# Nanobody variants against an LpdD-like protein

The target was the LpdD-like chaperone-like domain-containing protein from Paenibacillaceae, or possibly one domain of it.

Target sequence: MGTFDDLELKAIRLGLDHLIVITGGAAHVGAASTSFPAANGAIETYTAAVPGHKEHLLTDGLADQISRQLGVTAVVVMGIHYDGLKPEEIEEISRRTERMVDSYIAEIKSANG

Starting nanobody (VHH), numbered sequentially rather than by an antibody scheme: EVQLVESGGGVVQPGGSLRLSCAASGFTSRFGYLSWVRQAPGKGPEWVSSISIYLGTTLYADSVKGRFTISRDNSKNTLYLQMNSLRPEDTALYYCAKENPFTDEYDYSSQGTLVTVSS

In silico complex, binder last:
Amino acid sequence: MGTFDDLELKAIRLGLDHLIVITGGAAHVGAASTSFPAANGAIETYTAAVPGHKEHLLTDGLADQISRQLGVTAVVVMGIHYDGLKPEEIEEISRRTERMVDSYIAEIKSANG
Amino acid sequence: EVQLVESGGGVVQPGGSLRLSCAASGFTSRFGYLSWVRQAPGKGPEWVSSISIYLGTTLYADSVKGRFTISRDNSKNTLYLQMNSLRPEDTALYYCAKENPFTDEYDYSSQGTLVTVSS
Repeated sequence: MGTFDDLELKAIRLGLDHLIVITGGAAHVGAASTSFPAANGAIETYTAAVPGHKEHLLTDGLADQISRQLGVTAVVVMGIHYDGLKPEEIEEISRRTERMVDSYIAEIKSANG
Repeated sequence: EVQLVESGGGVVQPGGSLRLSCAASGFTSRFGYLSWVRQAPGKGPEWVSSISIYLGTTLYADSVKGRFTISRDNSKNTLYLQMNSLRPEDTALYYCAKENPFTDEYDYSSQGTLVTVSS
């Protein structure tokens, strides 16, 4: 299973807002980030990470991107675990989660338009 | 190919300043954090500072807050560490690294540049 085909994005709409769950491998929650447009027009992001996990290194940017692009609150939860990852595989998994989020944003924009 | 190449080390007197640079290229992911880490002779690695690749959020170890500034030039893919008010205890091998989002280790690290703070 070195192809990471079980990487998955699930989305739940909470009114205008989005809850995004990204999982892969022997998944369990590693981090969650919430981003939202603040009163000053900037995107604010708050992140919680489970000890021993570092998915927050990805979720904070992913959540910011969704909130910035869609203008609403977004929560990104991530739990990805594969054994024995090489550096290039880590980069590939990271890039795939970015593409999954990019595709999700594009679908929402198309549906709204 | 991911490549991290640092420069800017040297010998400086206490109270002096240095700016370290790290050319960072070859990443396919646009998210994540880049870090400066230092290792003093006979000691383990000590995290110094990090910057988010996408958000630009900066983080500092308490020992360097107010004296060191991490920054990144997006147009040059270059990470910087401006070190001011240097102290002898800042003497170390400084290297840049990309943090691994799925383990407790760094994915990539540069070889390091020596900073010596002494009279």

All structures and outcomes here were computed predictions, not laboratory measurements.

## Step 1: phenylalanine in place of Tyr33

With phenylalanine in place of the binder's Tyr33, predicted affinity decreased. The tyrosine had rested against target Leu57 and hydrogen-bonded to Asp60. Phenylalanine lacks the hydroxyl, so some polarity may have been useful here, but the mutant could not be placed reliably enough to tell.

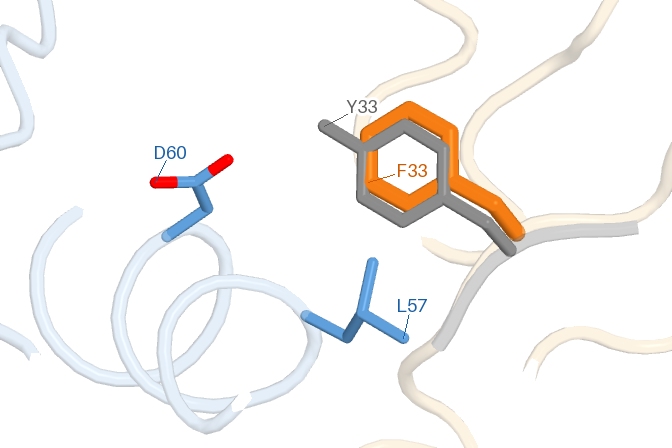
Phenylalanine (orange) in place of binder Tyr33 (gray), with target Leu57 and Asp60 (blue). Each close-up shows one of several predicted models, with close polar atoms joined by dashes; the text follows the consensus of the predictions, so the two can differ.

## Step 2: tryptophan in place of Glu99, glutamate in place of Thr103

Tryptophan in place of Glu99 and glutamate in place of Thr103 made the nanobody a poorer predicted binder. Glu99 had formed a salt bridge with target Lys54, which Thr103 only grazed. No dependable complex emerged. Losing the bridge was a plausible cause, though neither mutation was tested alone.

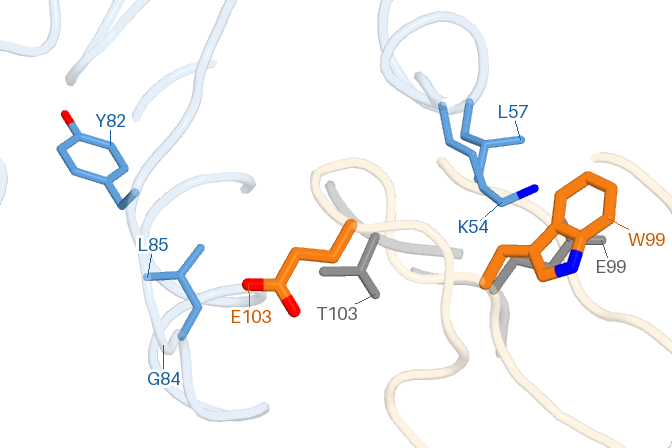
Tryptophan and glutamate in place of binder Glu99 and Thr103, with target Lys54, Leu57, Tyr82, Gly84 and Leu85.

## Step 3: tyrosine in place of Phe27

Tyrosine in place of binder Phe27 left predicted affinity about the same. Either ring made only glancing contact with target Glu91, so the added hydroxyl apparently had little to offer. Binder Phe31 gained a contact with target Leu58, but the starting sequence remained the best design so far.

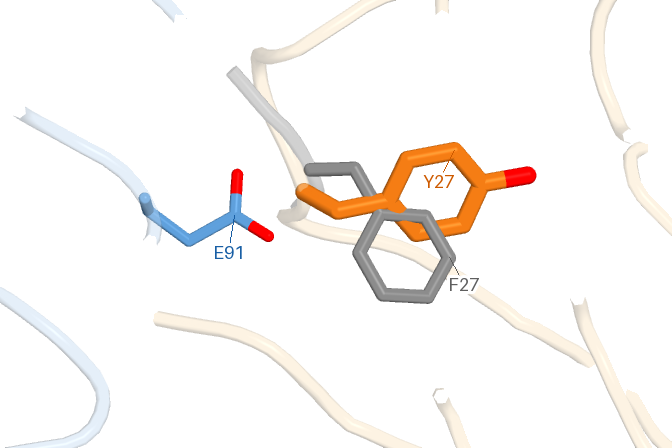
Tyrosine in place of binder Phe27, with target Glu91.

## Step 4: glycine in place of Asn100

Predicted binding was essentially unchanged with glycine in place of binder Asn100, and the mutation was not kept. Asparagine had brushed target Lys54, Leu57 and Ile90, and glycine still brushed the first two. Binder Phe102 gained contact with target Met78, while Phe31 lost target Gln65 and Pro101 lost its backbone hydrogen bond to target Glu55. The asparagine side chain seemed to contribute little directly.

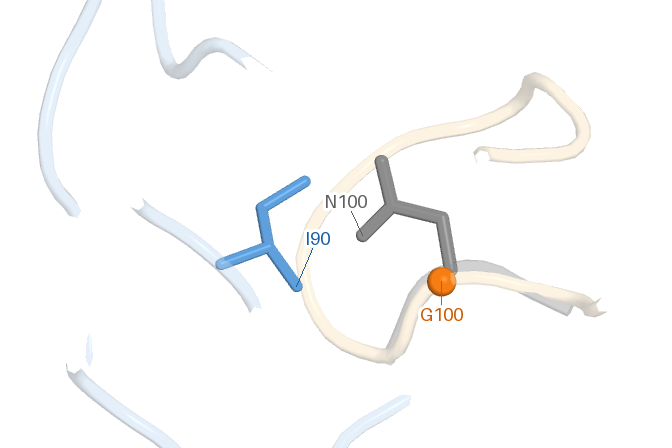
Glycine in place of binder Asn100, with target Ile90.

## Step 5: asparagine in place of Ser29, leucine in place of Tyr54

With asparagine in place of Ser29 and leucine in place of Tyr54, the nanobody was less likely to bind, by the model. Ser29 had hydrogen-bonded to target Glu91 through its backbone and also to Glu98. Tyr54 had lain against target Gly61 and Asp64. The mutant's position on the target was uncertain, and either change could have been responsible.

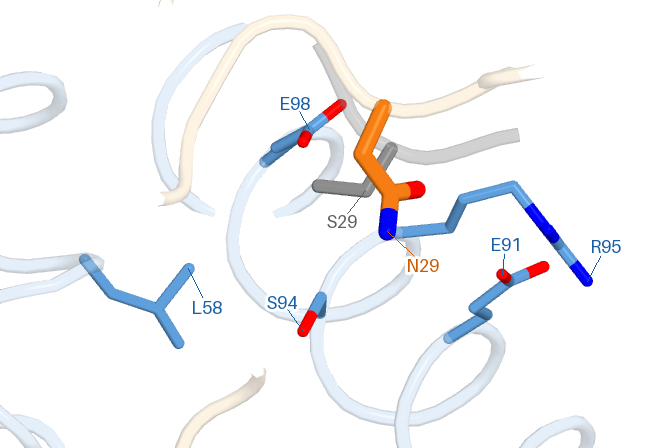
Asparagine in place of binder Ser29, with target Leu58, Glu91, Ser94, Arg95 and Glu98.

## Step 6: lysine in place of Arg30, isoleucine in place of Leu55

Lysine in place of binder Arg30 and isoleucine in place of Leu55 gave similar predicted affinity and were not kept. Lysine preserved the packing and salt bridge with target Glu98, but lost arginine's bridge to Asp102 and the hydrogen bonds to Gln65 and Glu98. Isoleucine met target Asp60 and Asp64 as leucine had. A positive charge near Glu98 may have been sufficient.

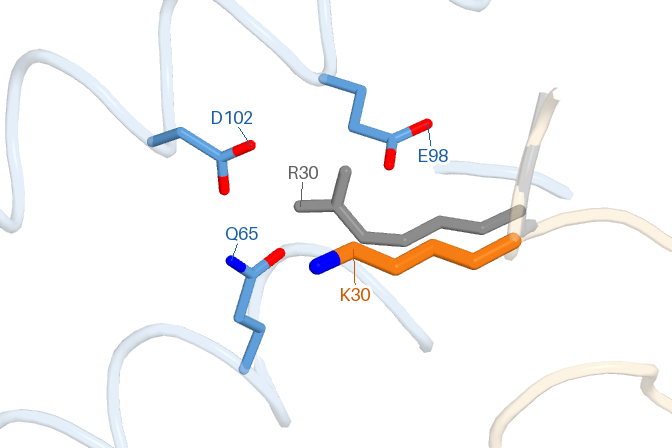
Lysine in place of binder Arg30, with target Gln65, Glu98 and Asp102.

## Step 7: lysine in place of Phe27, arginine in place of Tyr54

Predicted binding was weaker with lysine in place of binder Phe27 and arginine in place of Tyr54. Phe27 had scarcely reached target Glu91, whereas Tyr54 had covered target Gly61 and Asp64. No trustworthy arrangement was found for the mutant. Glycine leaves a shallow patch on a helix, which may have suited a flat ring better than a flexible, charged chain.

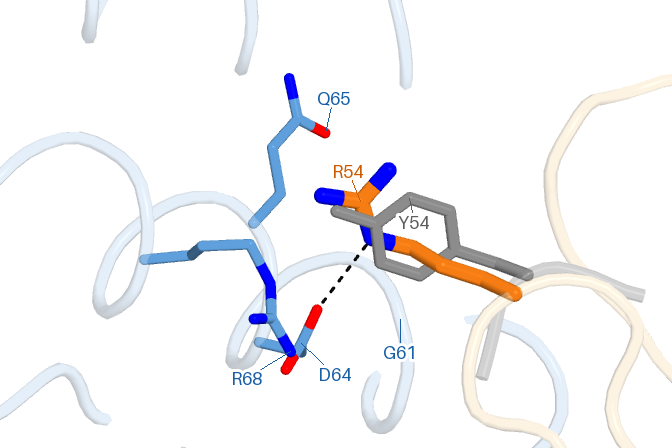
Arginine in place of binder Tyr54, with target Gly61, Asp64, Gln65 and Arg68.

## Step 8: lysine in place of Phe27, glutamine in place of Tyr54

Lysine in place of binder Phe27, now with glutamine in place of Tyr54, lowered predicted affinity. The ring over target Gly61 and Asp64 was again removed, and the new contacts could not be determined. Since glutamine is neutral, positive charge at position 54 could not explain both this result and the previous one. The shared Lys27 remained a possible cause.

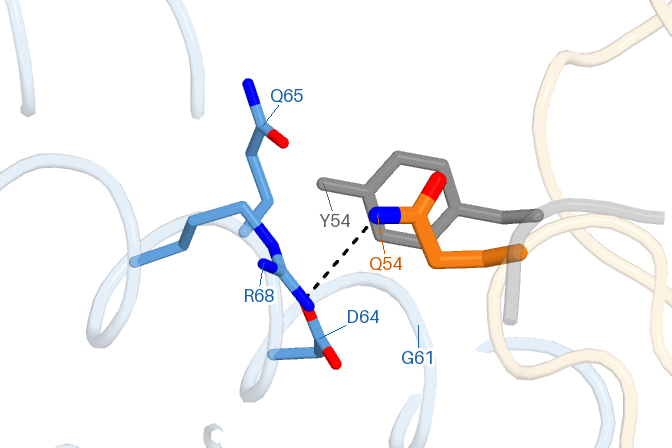
Glutamine in place of binder Tyr54, with target Gly61, Asp64, Gln65 and Arg68.

## Step 9: asparagine in place of Tyr54, lysine in place of Tyr108

The nanobody with asparagine in place of Tyr54 and lysine in place of Tyr108 was a poorer predicted binder. It gave up the rings that had met target Gly61 and Asp64 and, separately, Pro87, and it had no well-defined placement. Every replacement of Tyr54 had accompanied a decline, suggesting that the ring mattered, although each came with a second mutation.

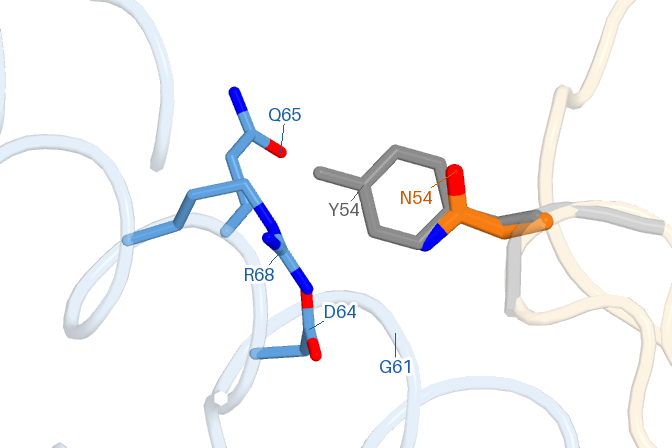
Asparagine in place of binder Tyr54, with target Gly61, Asp64, Gln65 and Arg68.

## Step 10: arginine in place of Tyr33, glycine in place of Lys98

Arginine in place of binder Tyr33 and glycine in place of Lys98 decreased predicted affinity. Tyr33 had contacted target Leu57 and Asp60, and Lys98 had formed a salt bridge with target Glu91, which glycine cannot do. Arginine might in principle pair with Asp60, but the modelled complex was too uncertain to show this or to separate the two effects.

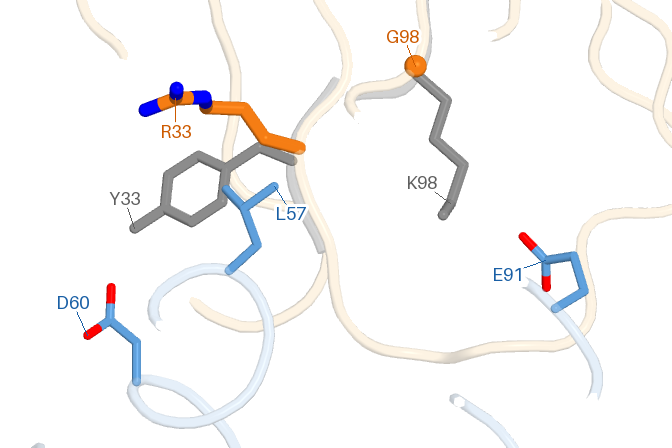
Arginine and glycine in place of binder Tyr33 and Lys98, with target Leu57, Asp60 and Glu91.

## Step 11: tyrosine in place of Asp107

With tyrosine in place of binder Asp107, predicted affinity was far higher. The aspartate had touched target Ile90 while holding its negative charge close to that of Glu91. Tyrosine lay against target Pro87, Ile90 and Glu91 and hydrogen-bonded to Glu91.

The gain probably came both from relieving repulsion and from fitting a mixed surface: a ring can cover proline and isoleucine, while a hydroxyl can donate to a carboxylate. This became the best design so far.

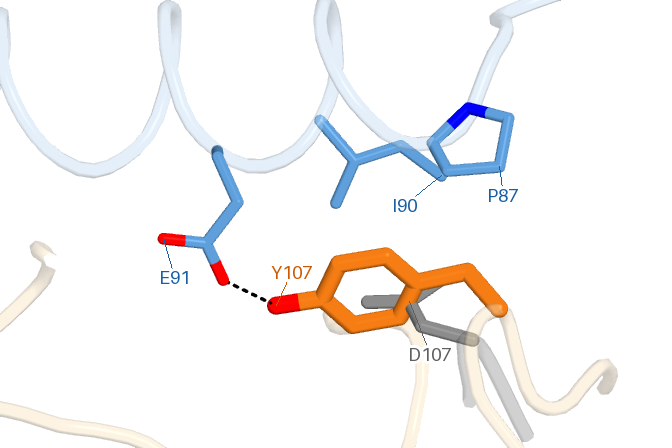
Tyrosine in place of binder Asp107, with target Pro87, Ile90 and Glu91.

## Step 12: arginine in place of Lys98, tryptophan in place of Asp104

On the Tyr107 design, arginine in place of Lys98 and tryptophan in place of Asp104 weakened predicted binding. Arginine kept the salt bridge to target Glu91. Where Asp104 had only skimmed target Gly52 and Lys54, tryptophan pressed against both and hydrogen-bonded to the Gly52 backbone. These contacts did not explain the decline.

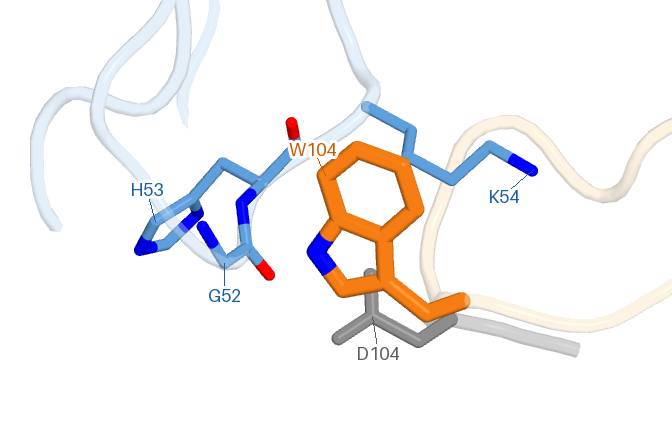
Tryptophan in place of binder Asp104, with target Gly52, His53 and Lys54.

## Step 13: lysine in place of Ser29

Lysine in place of binder Ser29 lowered predicted affinity. In the best design so far, the serine had hydrogen-bonded to target Glu91 through both backbone and side chain. Lysine instead lay against target Glu91 and Ser94, with a salt bridge to the former and a hydrogen bond to the latter.

Meanwhile, binder Arg30 lost its bridge to target Glu98, and Thr28 lost contact with target Arg95. The longer side chain may have displaced its neighbours.

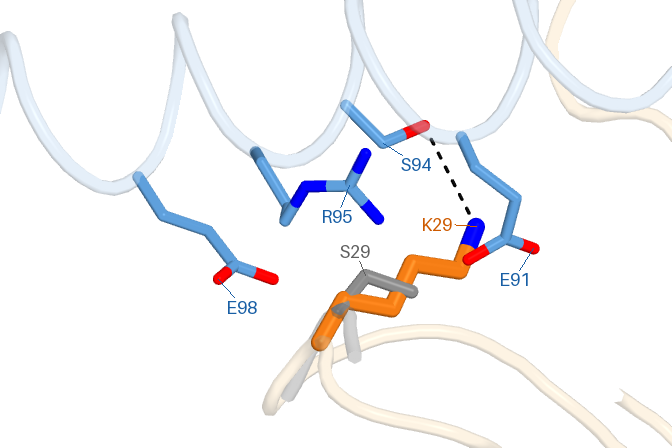
Lysine in place of binder Ser29, with target Glu91, Ser94, Arg95 and Glu98.

## Step 14: phenylalanine in place of Asn100, alanine in place of Asp104

Phenylalanine in place of Asn100 and alanine in place of Asp104 made the nanobody less likely to bind, by the model. Asn100 had rested on target Ile90. Phenylalanine reached Pro87 as well and made a backbone hydrogen bond to target Lys54, while position 104 stayed marginal.

Among several shifts elsewhere, binder Pro101 lost its backbone bond to target Glu55, and Phe31 lost target Gln65. Both losses had been tolerated with Gly100, so the contacts offered no clear cause.

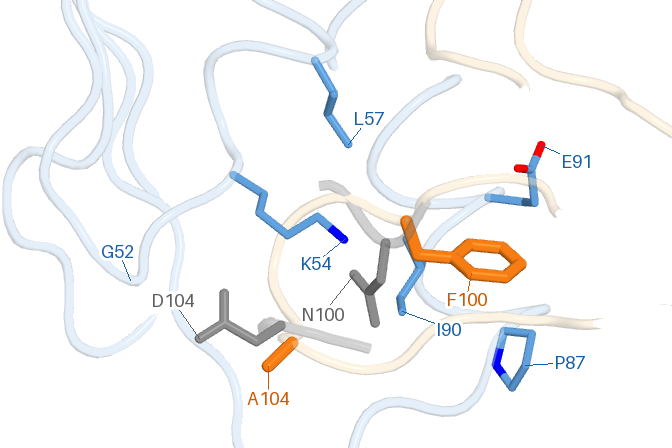
Phenylalanine and alanine in place of binder Asn100 and Asp104, with target residues including Gly52, Lys54, Pro87 and Ile90.

## Step 15: asparagine in place of Phe31, glutamine in place of Tyr33

Asparagine in place of binder Phe31 and glutamine in place of Tyr33 increased predicted affinity. Phe31 had lain across target Gly61, Leu62, Gln65 and Glu98. Asparagine sat against target Leu58, kept the backbone hydrogen bond to Glu98 and added a side-chain bond to it. Gln33 retained contact with target Leu57 without the bond to Asp60, and the side chain of binder Ser29 switched from target Glu91 to Glu98.

Richer hydrogen bonding around Glu98 may have helped, but neither mutation could be credited alone. The Asp60 bond was evidently dispensable in this setting. Both mutations were carried forward.

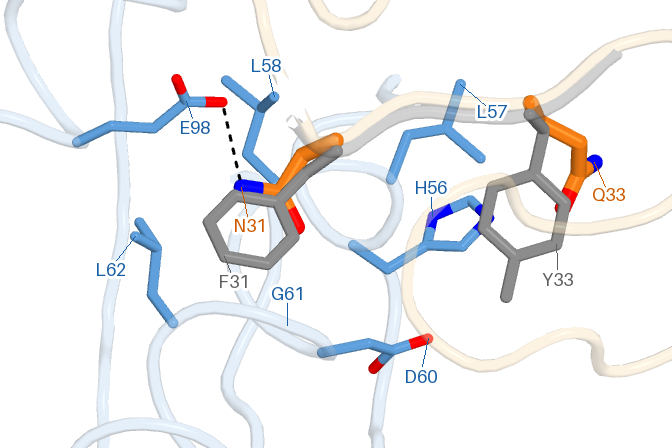
Asparagine and glutamine in place of binder Phe31 and Tyr33, with target residues including Leu57, Leu58, Asp60 and Glu98.

## Step 16: aspartate in place of Ser29

With aspartate in place of binder Ser29, predicted binding was far weaker. Serine's hydrogen bonds to target Glu91 and Glu98 disappeared, and the aspartate sat against Ser94 with its charge close to both glutamates. Binder Thr28 also lost its backbone bond to Glu91. Repulsion probably compounded the cost of replacing a small hydrogen-bond donor at this position.

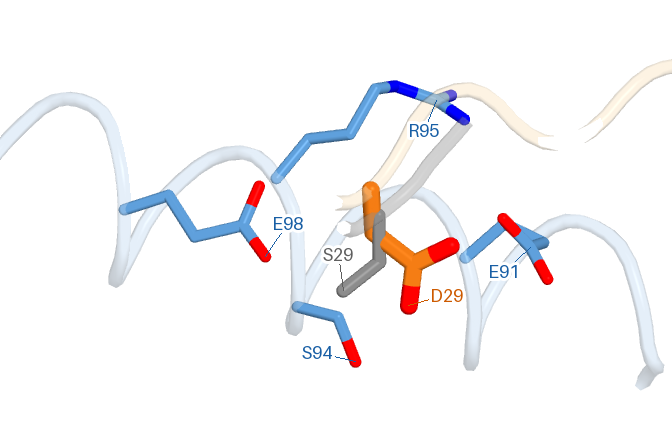
Aspartate in place of binder Ser29, with target Glu91, Ser94, Arg95 and Glu98.

## Step 17: threonine in place of Asn100

Threonine in place of Asn100 made the nanobody a far poorer predicted binder. Asparagine had only lightly touched target Lys54, Leu57 and Ile90. Binder Thr100 and Thr103 each gained packing against Ile90 and a backbone hydrogen bond to Lys54, and Phe102 reached target Leu85.

However, binder Tyr107 lost its hydrogen bond and packing with target Glu91, and Pro101 lost its bond to target Glu55. Threonine branches close to the backbone and may have reshaped the loop at the expense of Tyr107.

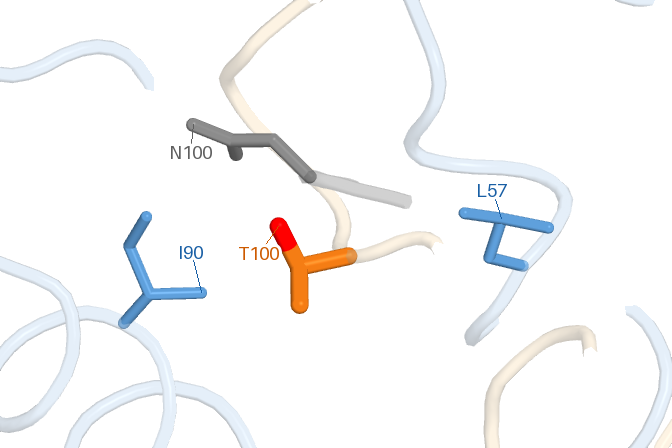
Threonine in place of binder Asn100, with target Leu57 and Ile90.

## Step 18: aspartate in place of Glu105

Aspartate in place of binder Glu105 gave higher predicted affinity and joined the best design so far. Glutamate had made no consistent contact with the target, and the shorter aspartate, with the same charge, only grazed target Lys54. So faint a contact did not account for the gain.

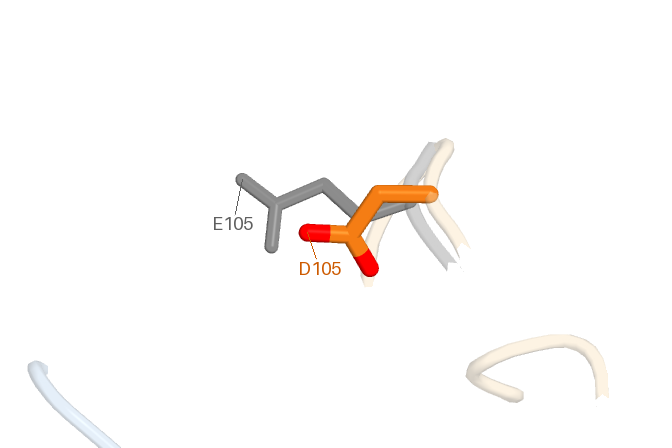
Aspartate in place of binder Glu105, with no target residue near enough to be drawn.

## Step 19: asparagine in place of Ser52, glutamine in place of Thr103

With asparagine in place of binder Ser52 and glutamine in place of Thr103, predicted binding was stronger, and both mutations were kept. Ser52 had lacked a stable target contact, and asparagine just reached target Leu57 and Asp60. Position 103 brushed target Lys54 before and after. Binder Asp104, however, gained a salt bridge with Lys54, so the benefit may have been indirect and could have come from either mutation.

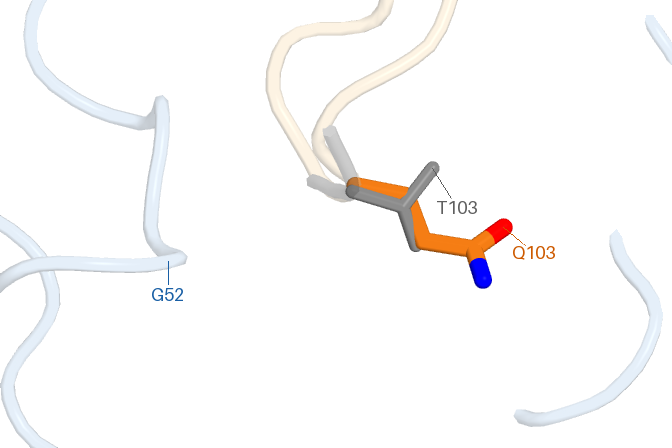
Glutamine in place of binder Thr103, with target Gly52.

## The best design overall

The design from step 19 was a far better predicted binder than the start, with a confidently modelled interface. Its mutated residues were Asn31, Gln33, Asn52, Gln103, Asp105 and Tyr107.

Final sequence: EVQLVESGGGVVQPGGSLRLSCAASGFTSRNGQLSWVRQAPGKGPEWVSSINIYLGTTLYADSVKGRFTISRDNSKNTLYLQMNSLRPEDTALYYCAKENPFQDDYYYSSQGTLVTVSS

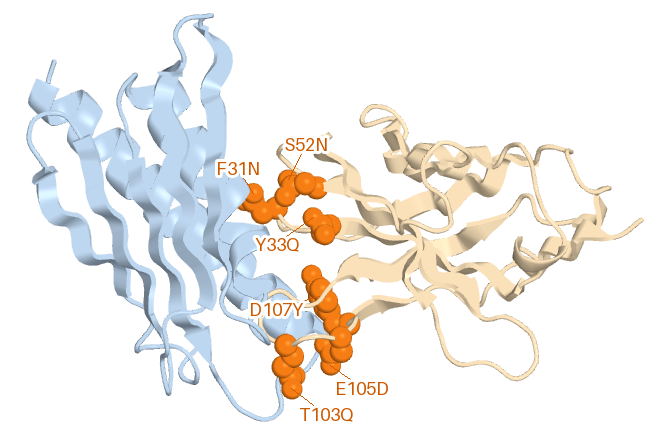
The whole final complex, with the target pale blue, the binder pale orange and side chains that differ from the start as orange spheres.

## What the predictions favored

Along the target helix bearing Glu91, Glu98 and Asp102, the predictions favored hydrogen-bond donors and well-placed positive charges. Binder Thr28, Ser29 and Asn31 supplied hydrogen bonds, while Arg30 and Lys98 supplied salt bridges. Lysine appeared tolerable at position 30, but position 29 did best with a small serine. The clearest single gain came from tyrosine at 107, which covered target Pro87 and Ile90 while bonding to Glu91.

The target's hydrophobic patch of Leu58, Ile80, Ile90 and Ile93 was met by binder Pro101 and Phe102, with backbone bonds from Gly32 to target Leu57 and from Pro101 to target Glu55. These binder positions were never varied, so their importance was inferred from contacts alone. Around them, the preferred design had an aromatic residue at 54 over target Gly61, an aliphatic one at 55, a neutral polar one at 33 against target Leu57, and acids at 99 and 104 paired with target Lys54.

The predictions disfavored acids at binder positions 29 and 107, near the target's glutamates, as well as lysine at 29 and threonine at 100. Paired mutations gave weaker evidence against removing Tyr54 or the charges at 98 and 99. New contacts alone did not ensure higher predicted affinity: the favored side chains suited the local charge and left the main neighbouring interactions intact.